# Binding an exposed strand of a DUF4426 protein

An isoleucine on an exposed strand stands out at this site on the DUF4426 domain-containing protein from Alteromonadales. The starting 94-residue minibinder hydrogen-bonds to its backbone and gathers hydrophobic residues around its side chain. All structures and binding effects described here are computed, and none is measured.

Target sequence: MKYLILLSSLFLTACSSTPSSFNITETMNIIALAEEHAPQGIKGVFKFKIKASGVVRGKVYLNTELDYRDRRSISVSIAPQLVPEFVQQYGEAPDSFFINKKIEVTGQAKRIKILFISNGRATEKYYYQTHVEINALEQIKLIG

Starting binder: QRRDARYIEMVPLFSKDADGNEVLVAFRASLIEPDGSREYLAIPYARPVSEGIVEIDLSELDERLEELALSLENMEFEVDDDGTIRLYVEPIEQ

Computed backbone of the complex, before any changes:
Amino acid sequence: MKYLILLSSLFLTACSSTPSSFNITETMNIIALAEEHAPQGIKGVFKFKIKASGVVRGKVYLNTELDYRDRRSISVSIAPQLVPEFVQQYGEAPDSFFINKKIEVTGQAKRIKILFISNGRATEKYYYQTHVEINALEQIKLIG
Amino acid sequence: QRRDARYIEMVPLFSKDADGNEVLVAFRASLIEPDGSREYLAIPYARPVSEGIVEIDLSELDERLEELALSLENMEFEVDDDGTIRLYVEPIEQ
């Protein structure tokens, strides 16, 4: 093998979902506020039920919808350097542990631009996601 | 006209797959000043979503721009023939 492209394979593991109506209206309100106050977004304490997760270059994404590209989804991102602390705290990697859990997140919800790349070249297409970044373990509290 | 503005230059970074073909893996993002000086900000990596399609998450770039009191404009971005992307920025308003 002369050359190997090592993708941190983005396996967005769609968990077998339990149907949930938890806080969809409130999540949509958070998204709307983050968009209204872009680029800084809004600071607050938010409650989410996590339906799916993914890992990109060690950063863990916890998503409130099965399809993270869903306009109703919020992604809670955990910095790679914190992942070992979550393993120590919860006994399991956060991308596995938090599936189907309810969490309270203290942080800042921001609108993020996502560019589409097709056939190895950037296109003029993009869309927005809403992210809350976790840089400290205490920003997440398990509530159920 | 836009050459006189501050902007982000995202230069595509390629690697080779097992068959020797070039594959886009990331962009190198730098802030370009009107005088041509540049400051490296981030390397947004490719995130595959389906065959031949990847997404580039600009959140790290956004964070670095906020440290400089800047944000990405909501206007469409420009793409050059070589795949280089130009993203325009604006001051964050008080």

That isoleucine is target Ile117. Binder residues 52 to 58, comprising strand 5 and its flanking loop residues, run antiparallel to target residues 113 to 119 and pair with their backbone. Every substitution is in the binder, and each candidate is compared with the parent, meaning the best design up to that point.

## The paired strand and its neighbours

The first candidate combines D17E and L24H, and predicted affinity decreases. Binder Leu24, on strand 2, rests against target Ile117 and Gly120, whereas histidine finds no lasting contact. Position 17, on strand 1, has no stable partner with either acid. The likelier cause is therefore a polar ring replacing a hydrophobic side chain, although the substitutions are not tested separately. Neither is kept.

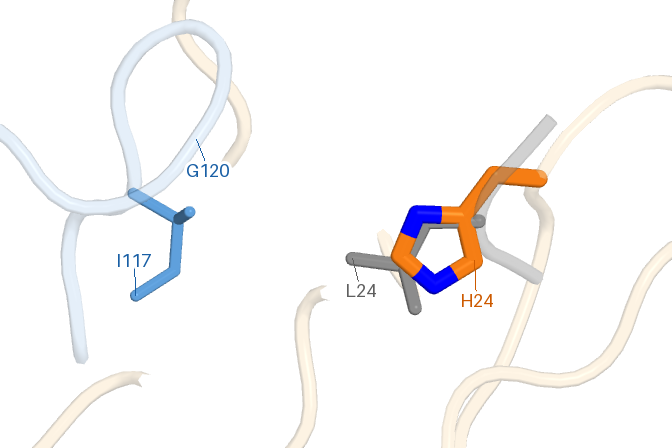
L24H beside target Ile117 and Gly120, with the old side chain in gray, the new one in orange and target residues in blue. These views use one predicted model apiece and draw its polar contacts as dashes; the discussion ignores those that don't recur across predictions.

L58Q with E66D gives a large predicted loss. In the parent, binder Leu58 pairs with the backbone of target Lys113 and lies against Lys113 and Leu115, while Glu66 on binder helix 1 forms a salt bridge with target Lys110. The candidate cannot be placed reliably on the target. Glutamine may suit that nonpolar surface poorly, and aspartate may fall short of the lysine. The starting design remains the parent.

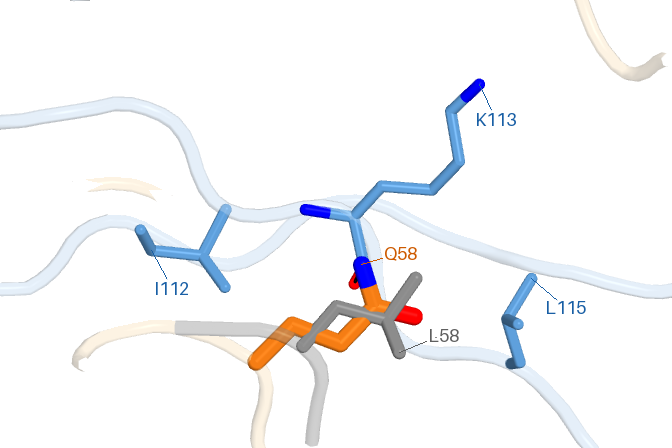
L58Q with target Ile112, Lys113 and Leu115.

D62Q, on helix 1, is predicted to boost binding. Binder Asp62 only grazes target Arg111, Ile112 and Lys113. Glutamine hydrogen-bonds to the backbone of both Arg111 and Lys113 and leans on Ile112. It is one carbon longer, and its amide can donate as well as accept hydrogen bonds, which probably suits an exposed backbone edge. Nearby, binder Met75 gains contact with target Lys113, while binder Glu73 loses its backbone hydrogen bond to that residue. This candidate becomes the parent.

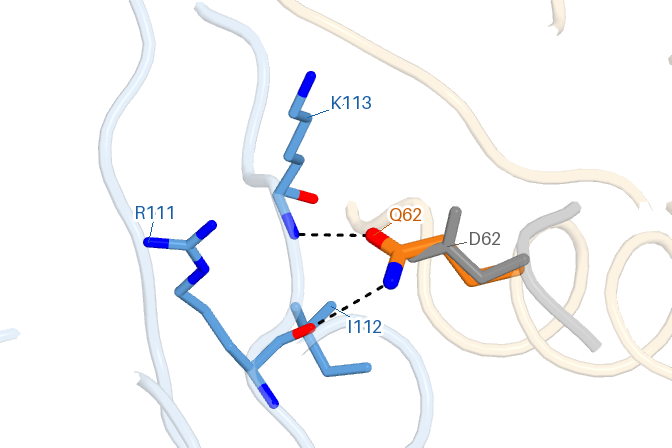
D62Q alongside target Arg111, Ile112 and Lys113.

With I53E, on strand 5, predicted affinity is essentially unchanged. Isoleucine touches target Phe116, whereas glutamate lies against target Ser118 and hydrogen-bonds to it. A hydrophobic contact seems to be traded for a polar one of similar worth, and the parent keeps Ile53.

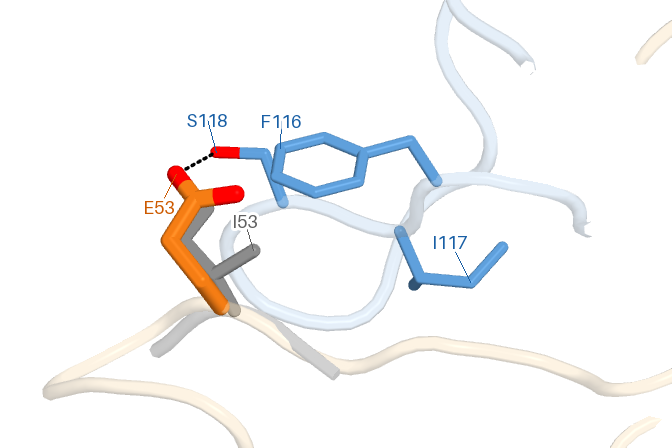
I53E near target Phe116, Ile117 and Ser118.

D57F scores far below the parent. Binder Asp57, at the end of strand 5, sits against target Ile114, and the phenylalanine variant has no trustworthy bound arrangement. An aromatic ring beside an isoleucine sounds reasonable, but there may be too little room for it without disturbing the strand pairing. Asp57 stays.

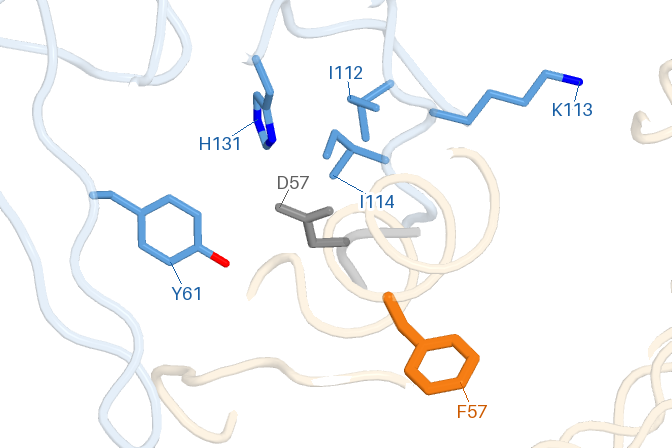
D57F overlaid on the parent's pose, with target Tyr61, Ile112, Lys113, Ile114 and His131.

Y45R, on strand 3, is predicted to diminish binding sharply. Binder Tyr45 lies against target Arg57, and no dependable complex emerges once it is replaced. Aromatic rings make good partners for arginine's flat, positive group, so a plausible reading is that the substitution swaps a favourable pairing for charge repulsion. It is dropped.

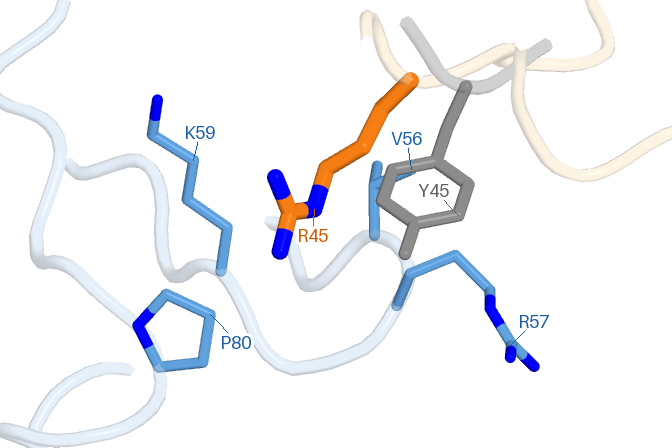
Y45R with target Val56, Arg57, Lys59 and Pro80.

Together, V54S, I56V and I92L bring a predicted gain. On strand 5, binder Ser54 keeps the backbone hydrogen bond to target Ile117 but gives up valine's packing against it. Val56 does what Ile56 does, pairing with target Leu115 and touching Ile117. In the binder's C-terminal loop, Leu92 reaches target Gln40 as well as Pro39, where isoleucine meets only Pro39. That wider contact could contribute, but the credit cannot be assigned to any one substitution. All three are carried forward.

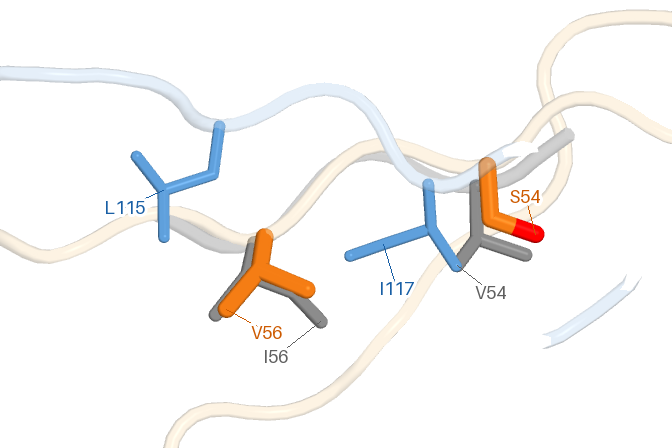
I56V and V54S opposite target Leu115 and Ile117.

## Where the strand turns into the helix

Predicted affinity decreases steeply with R47F, L58V and S59V. In the parent, Arg47 on binder strand 4 touches target Tyr68, Leu58 covers target Lys113 and Leu115, and Ser59 at the start of helix 1 meets target Ile112. The candidate's placement is too uncertain to read new contacts from. Two consecutive beta-branched valines may fit badly where the chain enters a helix, though the change at 47 could also matter. The parent is retained.

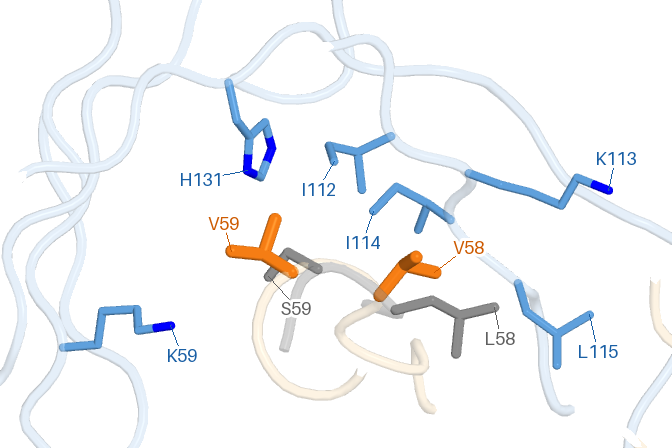
L58V and S59V among target Lys59, Ile112, Lys113, Ile114, Leu115 and His131.

E63D scores about level with the parent. Binder Glu63, on helix 1, sits close to target Glu133, another negative charge. Aspartate adds a salt bridge to target Lys110 but remains near Glu133. The persisting repulsion may limit any benefit, and exposed salt bridges are often worth little. The substitution is not adopted.

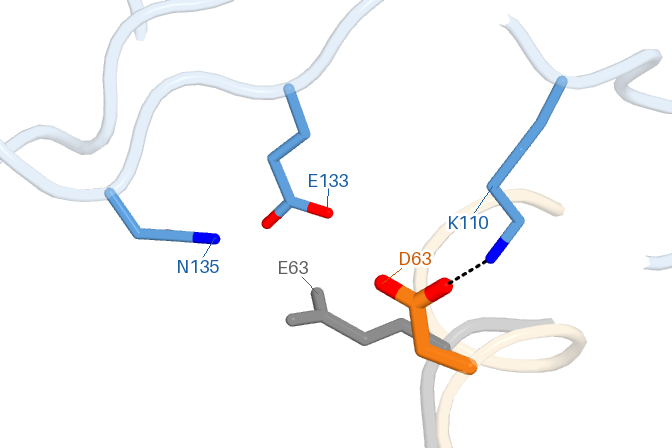
E63D with target Lys110, Glu133 and Asn135.

The combination of R47K, L58D and N74R produces a large predicted loss. Binder Arg47 contacts target Tyr68 in the parent, loop residue Asn74 has no regular partner by this stage, and the candidate yields no credible pose. L58D is a natural suspect, since it puts a charge where leucine lies against target Leu115 and Lys113. Glutamine, valine and aspartate at 58 all accompany severe predicted losses, but always alongside other substitutions. None of these changes is kept.

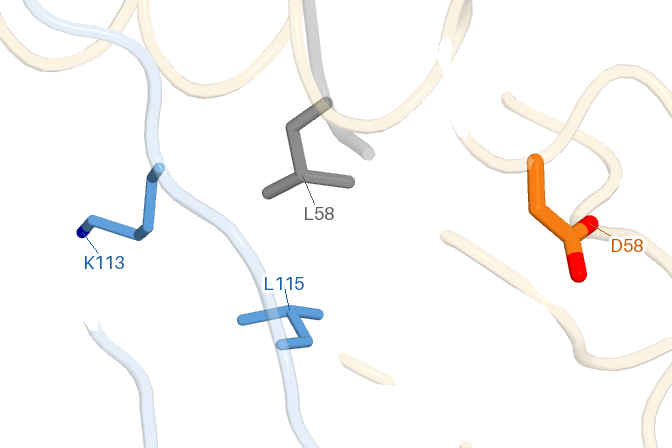
L58D superimposed on the parent's pose, next to target Lys113 and Leu115.

S59H plus I85V scores far below the parent. Binder Ser59 touches target Ile112, and Ile85 on binder strand 8 touches target Ala122. With no reliable model of the new complex, the explanation is tentative: histidine may crowd a spot that fits serine, while valine may be too short to reach the alanine. Both are discarded.

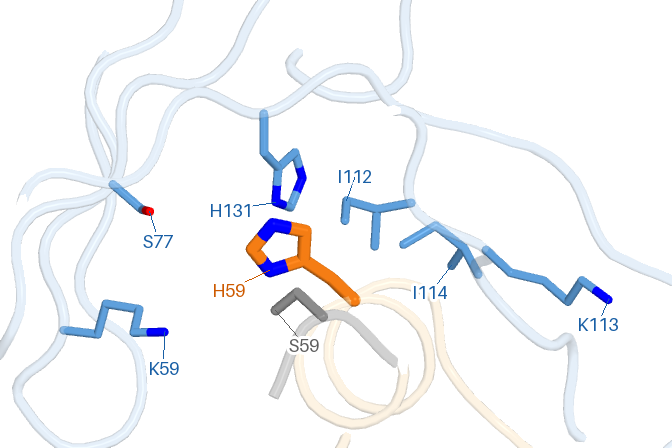
S59H laid onto the parent's pose, with target Lys59, Ser77, Ile112, Lys113, Ile114 and His131.

## The central sheet and the outer loops

V56I with D82E leaves predicted binding about where it is. Either residue at binder position 56 pairs with target Leu115 and contacts Ile117, so the extra methyl group appears to matter little. Binder Asp82, in a loop, only brushes target Arg121, and glutamate makes no persistent contact. The parent keeps Val56 and Asp82.

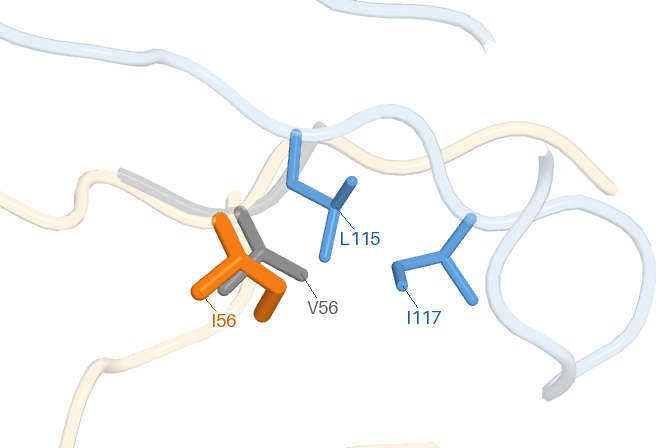
V56I beside target Leu115 and Ile117.

For L92F, the predicted loss is large. Binder Leu92 rests on target Pro39 and Gln40, but phenylalanine holds neither, and the binder shifts on the target. Binder Gln62 loses its contact with target Ile112 and its hydrogen bond to the Lys113 backbone, and binder Phe77 parts from target Thr123. Since both isoleucine and leucine are accommodated at 92, the rigid ring is probably a poor fit, with effects that spread across the interface. Leu92 stays.

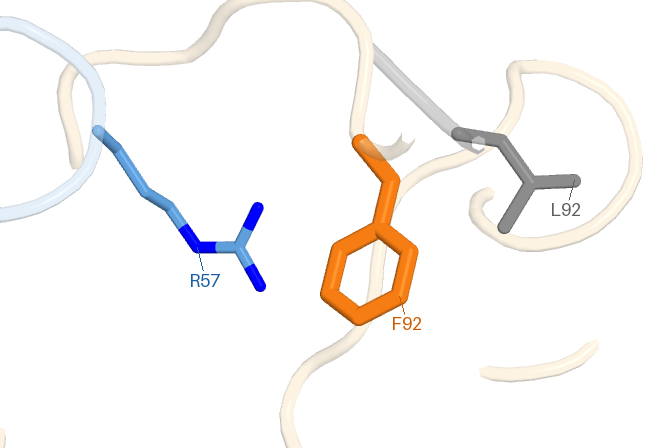
L92F with the parent binder laid onto the new pose, showing target Arg57.

L24F, R47Y and S54V together are predicted to diminish binding. Binder Phe24 loses leucine's contacts with target Ile117 and Gly120. Tyr47 touches target Val56 where arginine touches Tyr68, and position 54 keeps its backbone bond to Ile117. New contacts from binder Tyr45 to target Lys59 and from binder Phe77 to target Ala122 evidently do not compensate. The parallel with L24H suggests that leucine's shape matters as well as its hydrophobicity, though neither candidate isolates it. The parent stands.

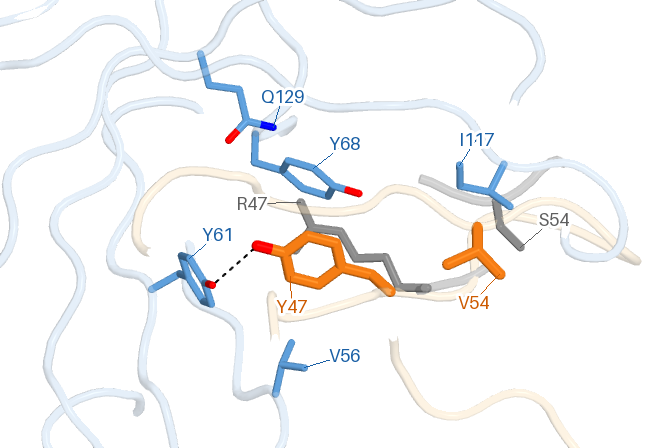
R47Y and S54V with target Val56, Tyr61, Tyr68, Ile117 and Gln129.

I53E comes up again on the current parent, and predicted affinity increases. Here binder Ile53 already lies against target Ser118 rather than Phe116, so glutamate preserves that contact and adds a hydrogen bond. Elsewhere, binder Val49 picks up target Arg69, and binder Glu55 leaves target Phe116. The contrast with the earlier neutral result may arise because isoleucine now has no hydrophobic contact to surrender. The worth of a substitution can depend on its neighbours, and this time Glu53 joins the parent.

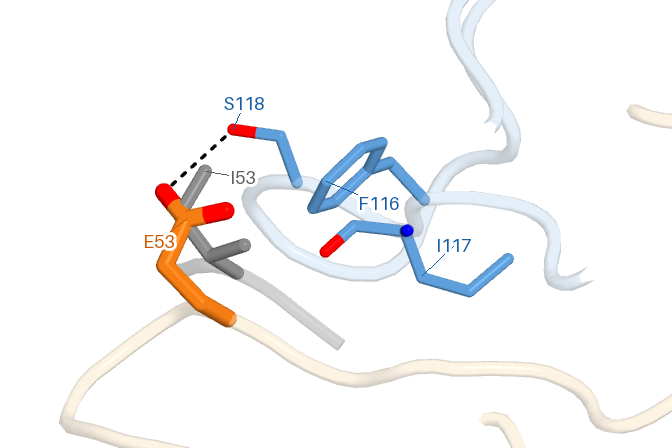
I53E shown against target Phe116, Ile117 and Ser118.

P44L with M75E scores above the parent. Neither proline nor leucine at 44, on strand 3, has a stable target contact, and loop position 75 only skims target Lys113 before and after. Binder Arg47 also loses its contact with target Tyr68. The contacts do not explain this result. Removing a proline might regularize the strand, and glutamate might be drawn toward the lysine, but both ideas are conjecture. Both substitutions are kept.

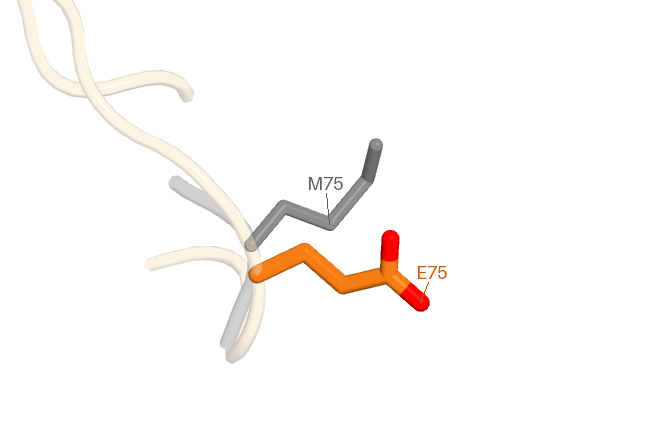
M75E, with no target residue near enough to be drawn.

## The whole interface

The best design overall carries P44L, I53E, V54S, I56V, D62Q, M75E and I92L. It scores far above the start in predicted binding, and its interface is modelled with confidence.

Final binder: QRRDARYIEMVPLFSKDADGNEVLVAFRASLIEPDGSREYLAILYARPVSEGESEVDLSELQERLEELALSLENEEFEVDDDGTIRLYVEPLEQ

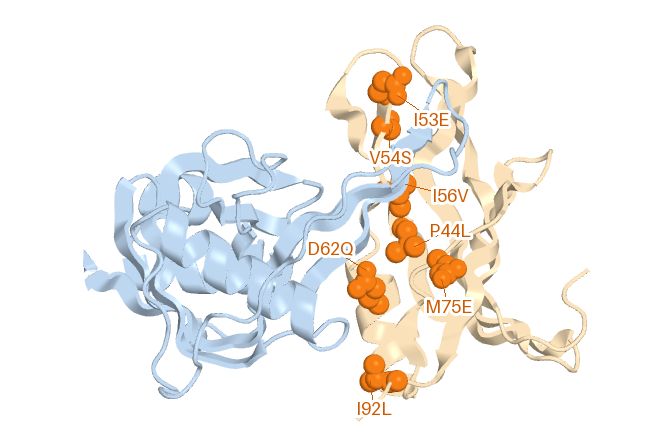
The final complex, with the target in pale blue, the binder in pale orange and side chains that differ from the start as orange spheres.

The predictions favor a binder that extends the target's sheet, with binder positions 52, 54, 56 and 58 bonding to the backbone of target Asn119, Ile117, Leu115 and Lys113. Nonpolar side chains cover this pairing: binder Leu24, Phe27 and valine or isoleucine at 56 gather on Ile117, while binder Met10, Leu58 and Phe77 meet Leu115.

Polar groups are favored at either end. Glutamine at binder position 62 continues the hydrogen bonding along the target backbone, Glu66 pairs with target Lys110, and glutamate at 53 suits target Ser118 in the final background. Further out, the models favor tyrosine at 45 against target Arg57, and aliphatic residues at 92 against target Pro39 and Gln40 and at 79 and 85 against target Ala122.

The clearest things to avoid, each a large predicted loss on its own, are phenylalanine at binder position 57 or 92 and arginine at 45. With less certainty, because the evidence comes from combined substitutions, the predictions also argue against rings at 24, replacing Leu58, and enlarging Ser59.